The target is a mobile element protein from Methanosarcinales.

Target sequence: MAEDEIIDISITRVKESPQIPNGVKYSFNYRVKSESSGWETAIRVDNAHVVKGHKRRDHKHLFDNQPVEFEFISLKHIYEKILNLIEQNRGLIDEIKRH

Starting minibinder: MSAREKLKKITSKIIEKFLDNDIILKMNIRIVFPREKAGGGSAKGKKKKKKKKLRFFFYIDVELKEDNPDKDYKELEDELQKFEDEAKKAFRKN

Folding the sequences together gives this model.
């Protein structure tokens, strides 16, 4: 059985803090299976860890690029953004799968 | 409406359910997309139908803040099951 694209969403209520002021710890992880290297994370958006040099924990990793800080709007917005990024980068994703 | 648009709406509703229901401590959602169809069943030999079957997996796990045996969580469980079933149906029919 061949599955080659997975989206994992994890959302946890935590105590509000300066690092997570809305009390919601989250991770959105889109992975793609490469023929040669196995599963690769293509898009990750989370506030689960601190990124060096960033003031806020909200960050995204796109296609092996370094993390980029962003302004949190809503979890729904993040999910919709990820789906748009997948469509916008379909060619690159398909290339990753064939590598 | 495409299966991907239906899935977008259903998943967004599930996320809103987490936000609106503060007894839910943690929610995990996994969406597994099948490979694109090979397009060609084998043209050679016998066309055995039991080759690849595309599968879509969608499921939701939740953890509650407390497990109170005196409290009935059936409405929540039923609602989450409905969302999960809706997602599977939307994708399977395509």
């Amino acid at each position: 059985m061949a599955e080659d694209e997975i989206i994992d969403i994890s959302i946890t209520r935590v105590k509000e803090s300066p690092q997570i002021p809305n009390g919601v710890k989250y991770s959105f992880n889109y992975r793609v299976k490469s023929e040669s290297s196995g599963w690769e994370t293509a898009i990750r958006v989370d506030n689960a860890h601190v990124v060096k040099g960033h003031k806020r924990r909200d960050h995204k990793h796109l296609f092996d690029n370094q993390p980029v800080e962003f302004e949190f709007i809503s979890l729904k917005h993040i999910y919709e953004k990820i789906l748009n990024l997948i469509e916008q980068n379909r060619g690159l994703i398909d290339e990753i799968k064939r590598h | 409406m495409s299966a991907r648009e239906k899935l977008k709406k259903i998943t967004s509703k599930i996320i809103e359910k987490f936000l609106d229901n503060d007894i839910i401590l943690k929610m995990n959602i996994r969406i597994v997309f099948p490979r694109e169809k090979a397009g060609g069943g084998s043209a050679k030999g016998k066309k055995k139908k039991k080759k690849k079957k595309l599968r879509f997996f969608f499921y939701i796990d939740v953890e509650l803040k407390e497990d109170n045996p005196d409290k009935d969580y059936k409405e929540l469980e039923d609602e989450l099951q409905k969302f999960e079933d809706e997602a599977k149906k939307a994708f399977r029919k395509n």

Every structure and binding effect described here is computed, and none has been measured.

## Mutant 1: positions 27 and 35

Q: What happens when the binder's Met27, in its first strand, changes to Pro and its loop residue Arg35 to Lys?

A: Predicted affinity falls sharply, and no reliable bound arrangement emerges. In the parent, Met27 pairs backbone to backbone with target Ile11, and Arg35 forms a salt bridge with target Asp4. Proline lacks a backbone NH, so it may disrupt the strand pairing, though this mutant cannot separate the two changes.

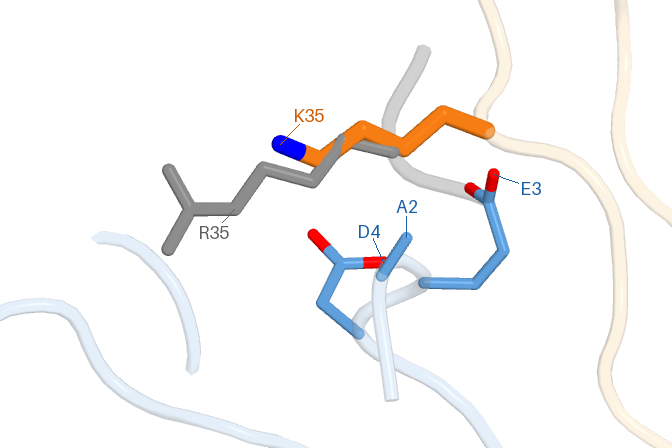
Arg35 to Lys appears near target Ala2, Glu3 and Asp4, with the old side chain gray, the new orange and target residues blue. Each close-up shows one of several predicted models, with close polar atoms joined by dashes; the text goes by what most predictions agree on, which may be fewer bonds.

## Mutant 2: positions 15 and 25

Q: How does the binder fare with Ile15 to Val in its first helix and Leu25 to Met in its first strand?

A: It ranks worse. Ile15 rests against target Ile11, Leu75 and Tyr79, while the shorter Val reaches only Leu75. Met25 keeps Leu's contacts with target Arg13, so lost hydrophobic packing at 15 is the likelier cause.

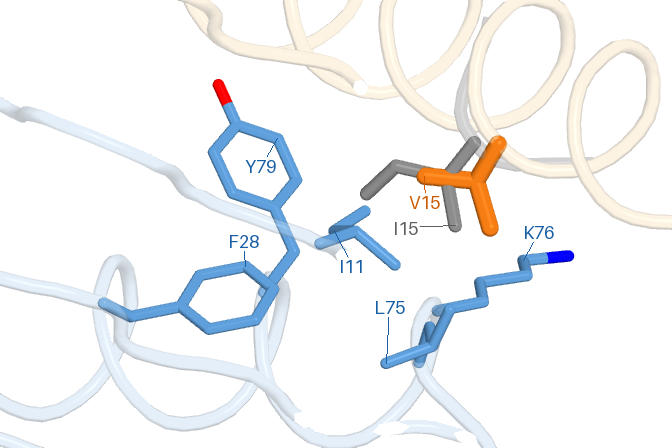
Ile15 to Val is shown with target Ile11, Leu75 and Tyr79.

## Mutant 3: positions 25 and 33

Q: What about two binder strand changes, Leu25 to Phe and Phe33 to Tyr?

A: Computed binding holds steady. Phe25 packs against target Thr12 instead of Arg13, and Tyr33 gives up packing on target Glu5 and Ile7. Both keep their backbone hydrogen bonds, which may matter more here.

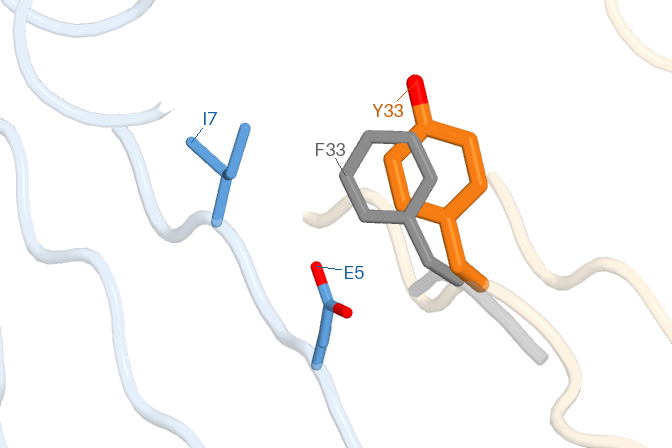
Phe33 to Tyr is shown with target Glu5 and Ile7.

## Mutant 4: positions 33 and 55

Q: Suppose binder Phe33 changes to Leu, and Arg55, in a loop, to Gln?

A: The rank is about the same. Leu33 loses target Ile7 but still pairs with and touches Glu5, so an aromatic ring seems optional. Neither residue at 55 has a lasting target contact.

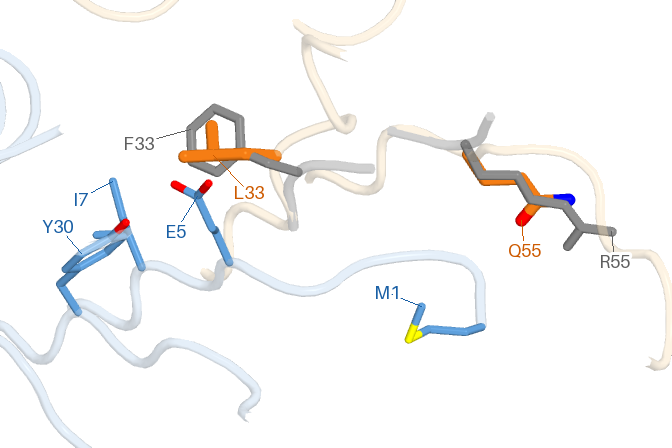
Phe33 to Leu and Arg55 to Gln are shown with target Glu5, Ile7 and Tyr30.

## Mutant 5: positions 18 and 53

Q: What follows from Phe18 to Gln in the binder's helix, with Lys53 to His in a loop?

A: Computed binding goes down. Phe18 covers target Ile11, Thr12 and Arg13 and makes a backbone hydrogen bond with Arg13, whereas polar Gln only grazes Arg13. Binder Thr11 also loses its hydrogen bond to target Tyr79. Position 53 has no stable contact either way, so losing the ring probably explains the drop.

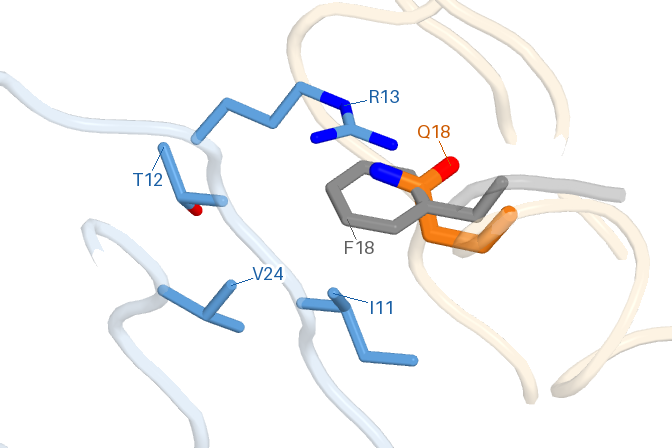
Phe18 to Gln is shown with target Ile11, Thr12 and Arg13.

## Mutant 6: positions 15 and 57

Q: And if binder Ile15 changes to Ser, and Phe57, in the second strand, to Met?

A: Predicted affinity falls. Like Val, small, polar Ser keeps only target Leu75, again suggesting that this hydrophobic patch needs bulk. Met57 also loses Phe's contact with target Glu3, and the binder's Thr11 hydrogen bond disappears.

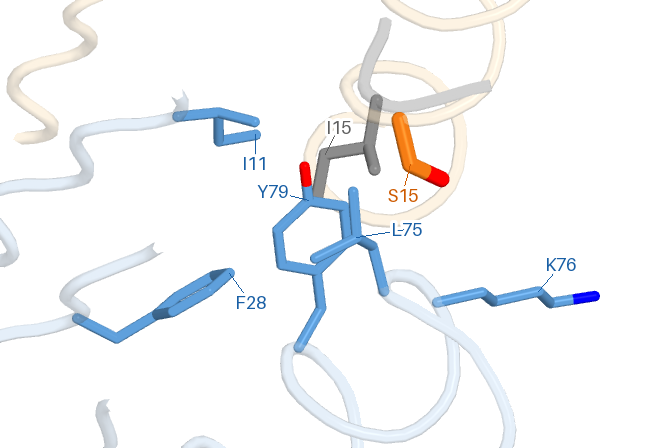
Ile15 to Ser is shown with target Ile11, Leu75 and Tyr79.

## Mutant 7: positions 57 and 65

Q: How do Phe57 to Glu and the loop change Lys65 to Tyr affect the binder?

A: Its rank hardly moves. Glu57 puts a negative charge near target Glu3, while Tyr65 removes a positive one near target Arg13, which it only brushes. These effects may cancel, or both may be small.

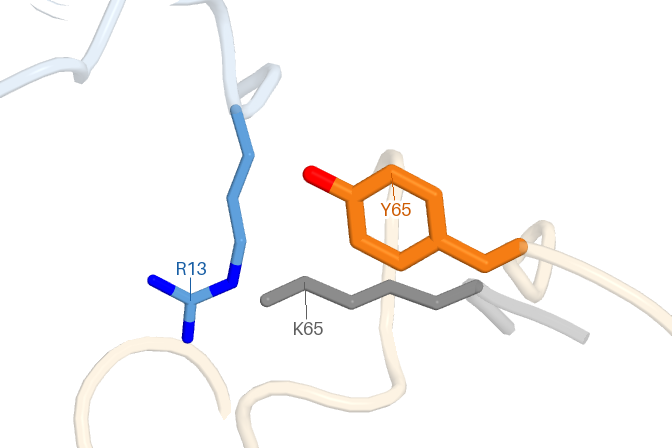
Lys65 to Tyr is shown with target Arg13.

## Mutant 8: positions 29 and 57

Q: What comes of Ile29 to Tyr in the binder's first strand, together with Phe57 to Ser?

A: This mutant ranks worse. Tyr29 still pairs with and packs against target Ile9, but Ser57 loses target Glu3. In the binder's helix, Ile15 loses target Ile11 and Thr11 loses its hydrogen bond. The bulky Tyr may nudge that helix aside, though neither change is tested alone.

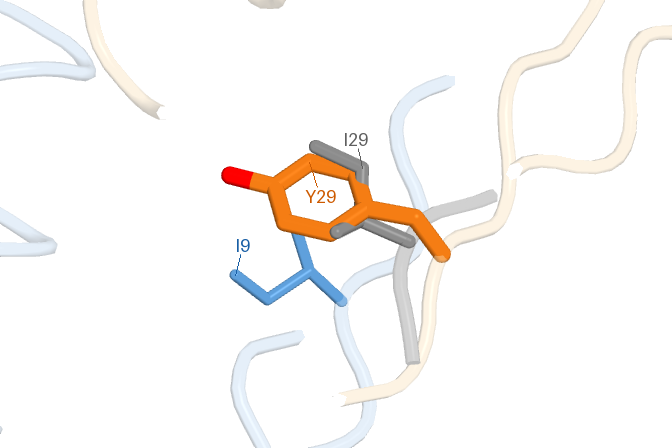
Ile29 to Tyr is shown with target Ile9.

## Mutant 9: positions 26 and 30

Q: What if the binder's strand takes Lys26 to Tyr and Arg30 to Asn?

A: Predicted affinity stays level. Tyr26 trades contact with target Thr12 for packing and a hydrogen bond at Ser10. Asn30 gives up packing on target Ile6 and a salt bridge with Asp8, but avoids Arg31's like charge. Binder Asn28 gains hydrogen bonds to target Asp8 and Ile9, perhaps compensating.

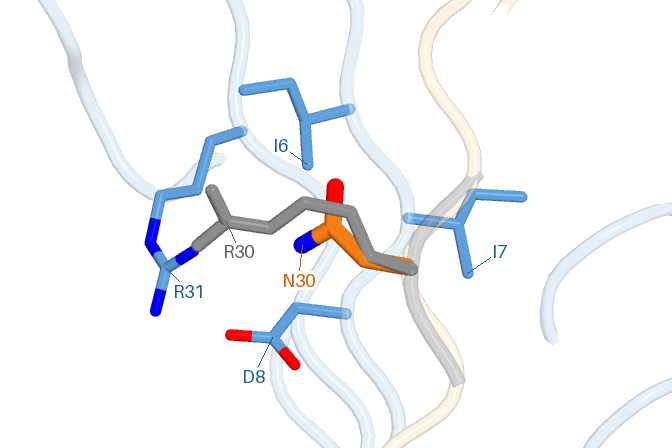
Arg30 to Asn is shown with target Ile6, Asp8 and Arg31.

## Mutant 10: positions 16 and 32

Q: How does the binder respond to Glu16 to Asp in its helix and Val32 to Ile in its strand?

A: Computed binding goes up, and this mutant becomes the parent. Glu16 scarcely reaches target Lys76, whereas Asp packs against it and forms a salt bridge. Ile32 touches target Glu3 and Ile6, as Val does. Binder Ile15 also gains contact with Lys76, and binder Asp22 bridges to target Arg13. The new charge pairs plausibly help, but the two changes share the credit.

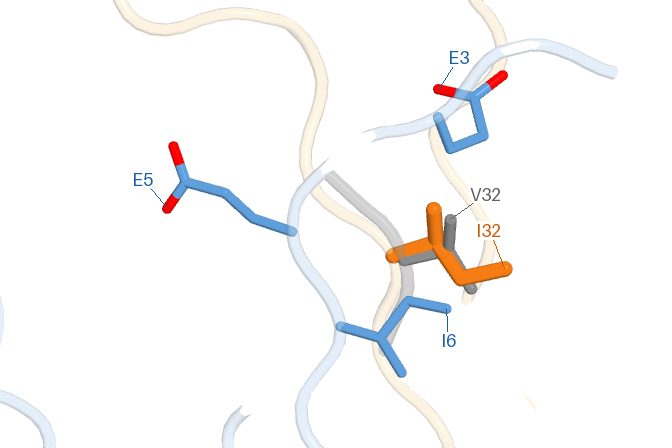
Val32 to Ile is shown with target Glu3, Glu5 and Ile6.

## Mutant 11: positions 12 and 31

Q: On this parent, what do the binder's helix change Ser12 to Lys and strand change Ile31 to Met do?

A: Predicted affinity rises, and both changes carry forward. Ser12 touches only target Lys76, while the longer, positive Lys also forms a salt bridge with Glu80, a possible source of the gain. Met31 preserves Ile's pairing with target Ile7 and packing on Ile7 and Tyr79. Binder Leu19 gains target Leu75, while binder Thr11 loses its hydrogen bond, which therefore seems dispensable.

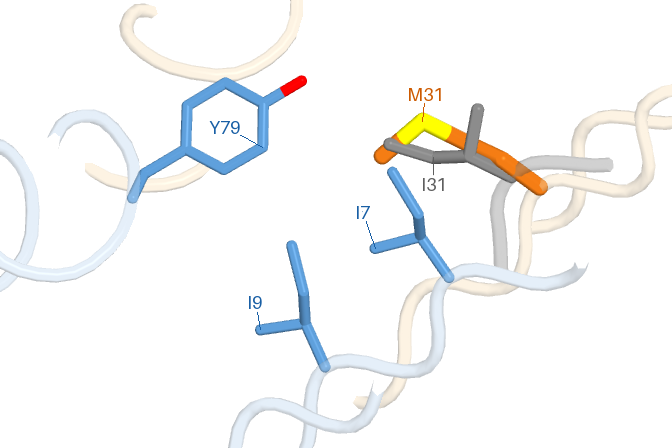
Ile31 to Met is shown with target Ile7, Ile9 and Tyr79.

## Mutant 12: positions 11 and 35

Q: What results from Thr11 to Ala in the binder's helix, paired with Arg35 to Lys?

A: The design ranks worse than its parent. Ala11 still touches target Tyr79, but binder Lys8 and Met31 lose that ring while Lys12 and Ile15 gain it. Lys35 keeps target Asp4 and adds backbone pairing with Ala2. The rearranged packing around Tyr79 may be the cost.

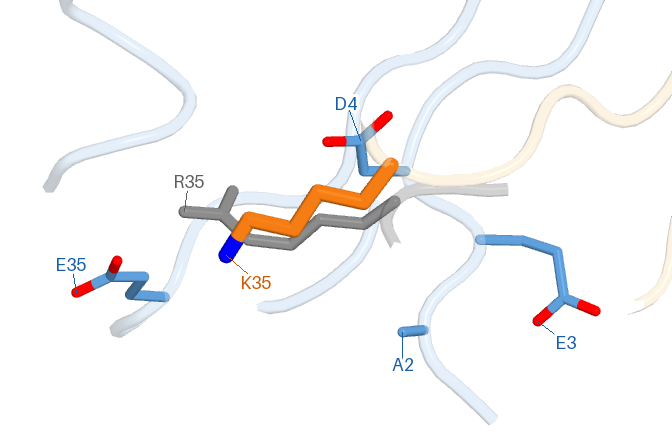
Arg35 to Lys is shown with target Ala2, Glu3 and Asp4.

## Mutant 13: positions 11 and 42

Q: And binder Thr11 to Ala with the loop change Ser42 to Leu?

A: Down goes computed binding. Position 42 makes no lasting target contact. Contacts around target Tyr79 shift again, and binder Lys12 and Ile15 lose their packing on target Glu80 and Leu75, respectively. Thr's larger, branched side chain may help seat the helix.

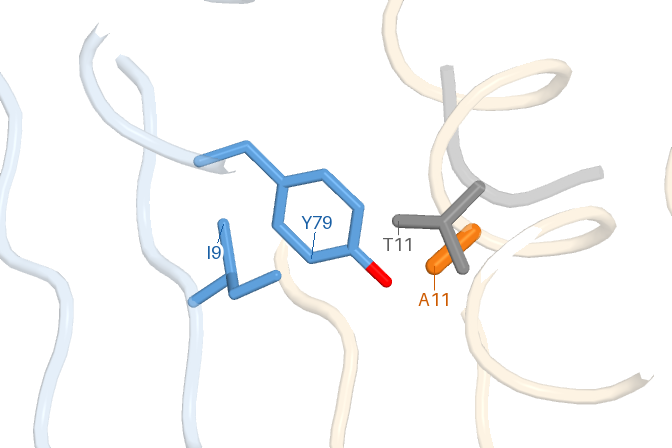
Thr11 to Ala is shown with target Ile9 and Tyr79.

## Mutant 14: positions 35 and 42

Q: What happens when binder Arg35 to Lys and Ser42 to Leu come together?

A: Predicted affinity is essentially unchanged. Lys35 touches target Asp4 as Arg does, and Leu42 adds no contact. This points to Ala11 in the previous two mutants and, although the parent differs, to Pro27 in the first.

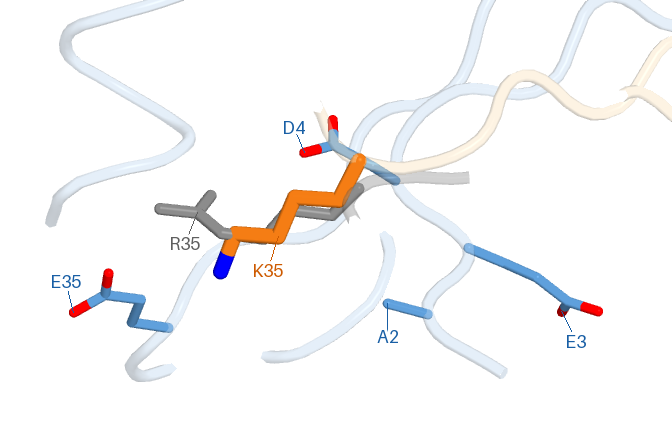
Arg35 to Lys is shown beside target Ala2, Glu3 and Asp4.

## Mutant 15: positions 24 and 42

Q: How about Ile24 to Val and Ser42 to Leu, both in binder loops?

A: The mutant ranks alongside the parent. Val24 keeps the backbone hydrogen bond with target Arg13, which needs no particular side chain. Binder Arg35 loses target Asp4 at no apparent cost.

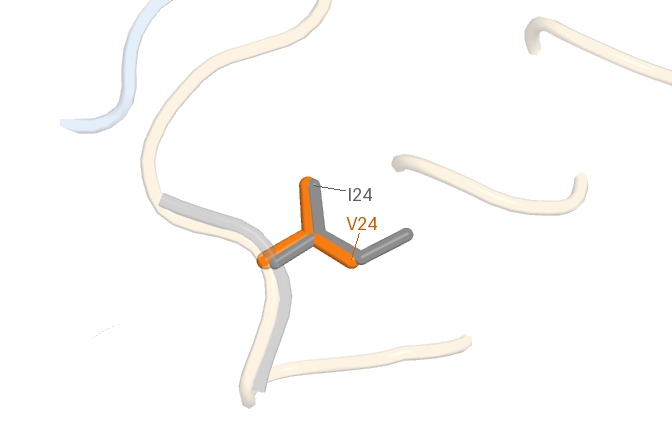
Ile24 to Val is shown with no target residue near enough to draw.

## Mutant 16: positions 25 and 27

Q: What do Leu25 to Lys and Met27 to Leu do in the binder's strand?

A: Computed binding stays about the same. Both retain their backbone pairing, with target Arg13 and Ile11 respectively, something Leu can offer and Pro is poorly suited to. Binder Phe18 loses target Thr12, and binder Asn21 its hydrogen bond to Arg13, without evident penalty.

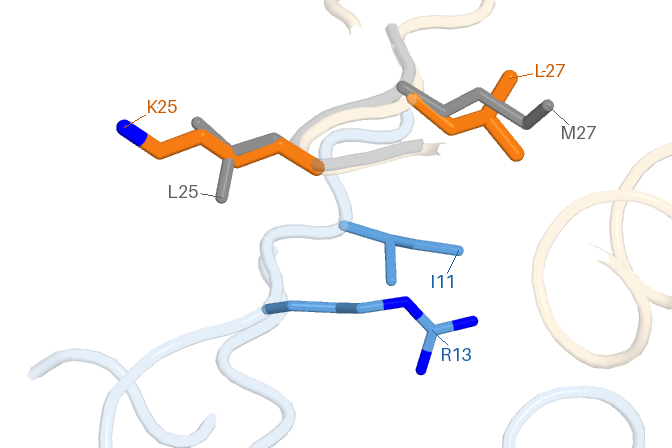
Leu25 to Lys and Met27 to Leu are shown with target Ile11 and Arg13.

## What the predictions favor

The best design is mutant 11, which ranks better than the start and has a confidently predicted interface. It carries Ser12 to Lys, Glu16 to Asp, Ile31 to Met and Val32 to Ile.

Final sequence: MSAREKLKKITKKIIDKFLDNDIILKMNIRMIFPREKAGGGSAKGKKKKKKKKLRFFFYIDVELKEDNPDKDYKELEDELQKFEDEAKKAFRKN

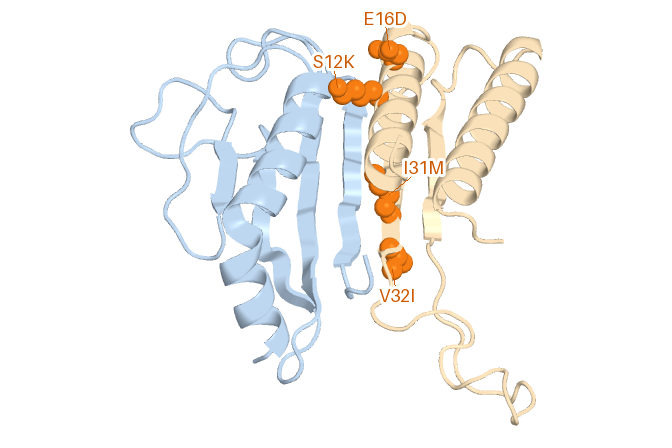
The final complex shows the target in pale blue, the binder in pale orange and the changed side chains as orange spheres.

The predictions favor a binder strand whose residues 25, 27, 29, 31 and 33 pair with the backbones of target Arg13, Ile11, Ile9, Ile7 and Glu5. Side chains at 25 and 33 can vary, and Met or Leu suits 27.

Beside this strand, they favor a helix with Thr11 against target Tyr79, a hydrophobic side chain as large as Ile at 15 against Leu75, and Phe18 over Ile11 to Arg13. Complementary charges accompany both gains: binder Lys12 facing target Glu80, and binder Asp16 facing target Lys76.

They argue against proline in the paired strand, smaller side chains at 11 or 15, a polar replacement at 18 and, more tentatively, a bulky ring at 29.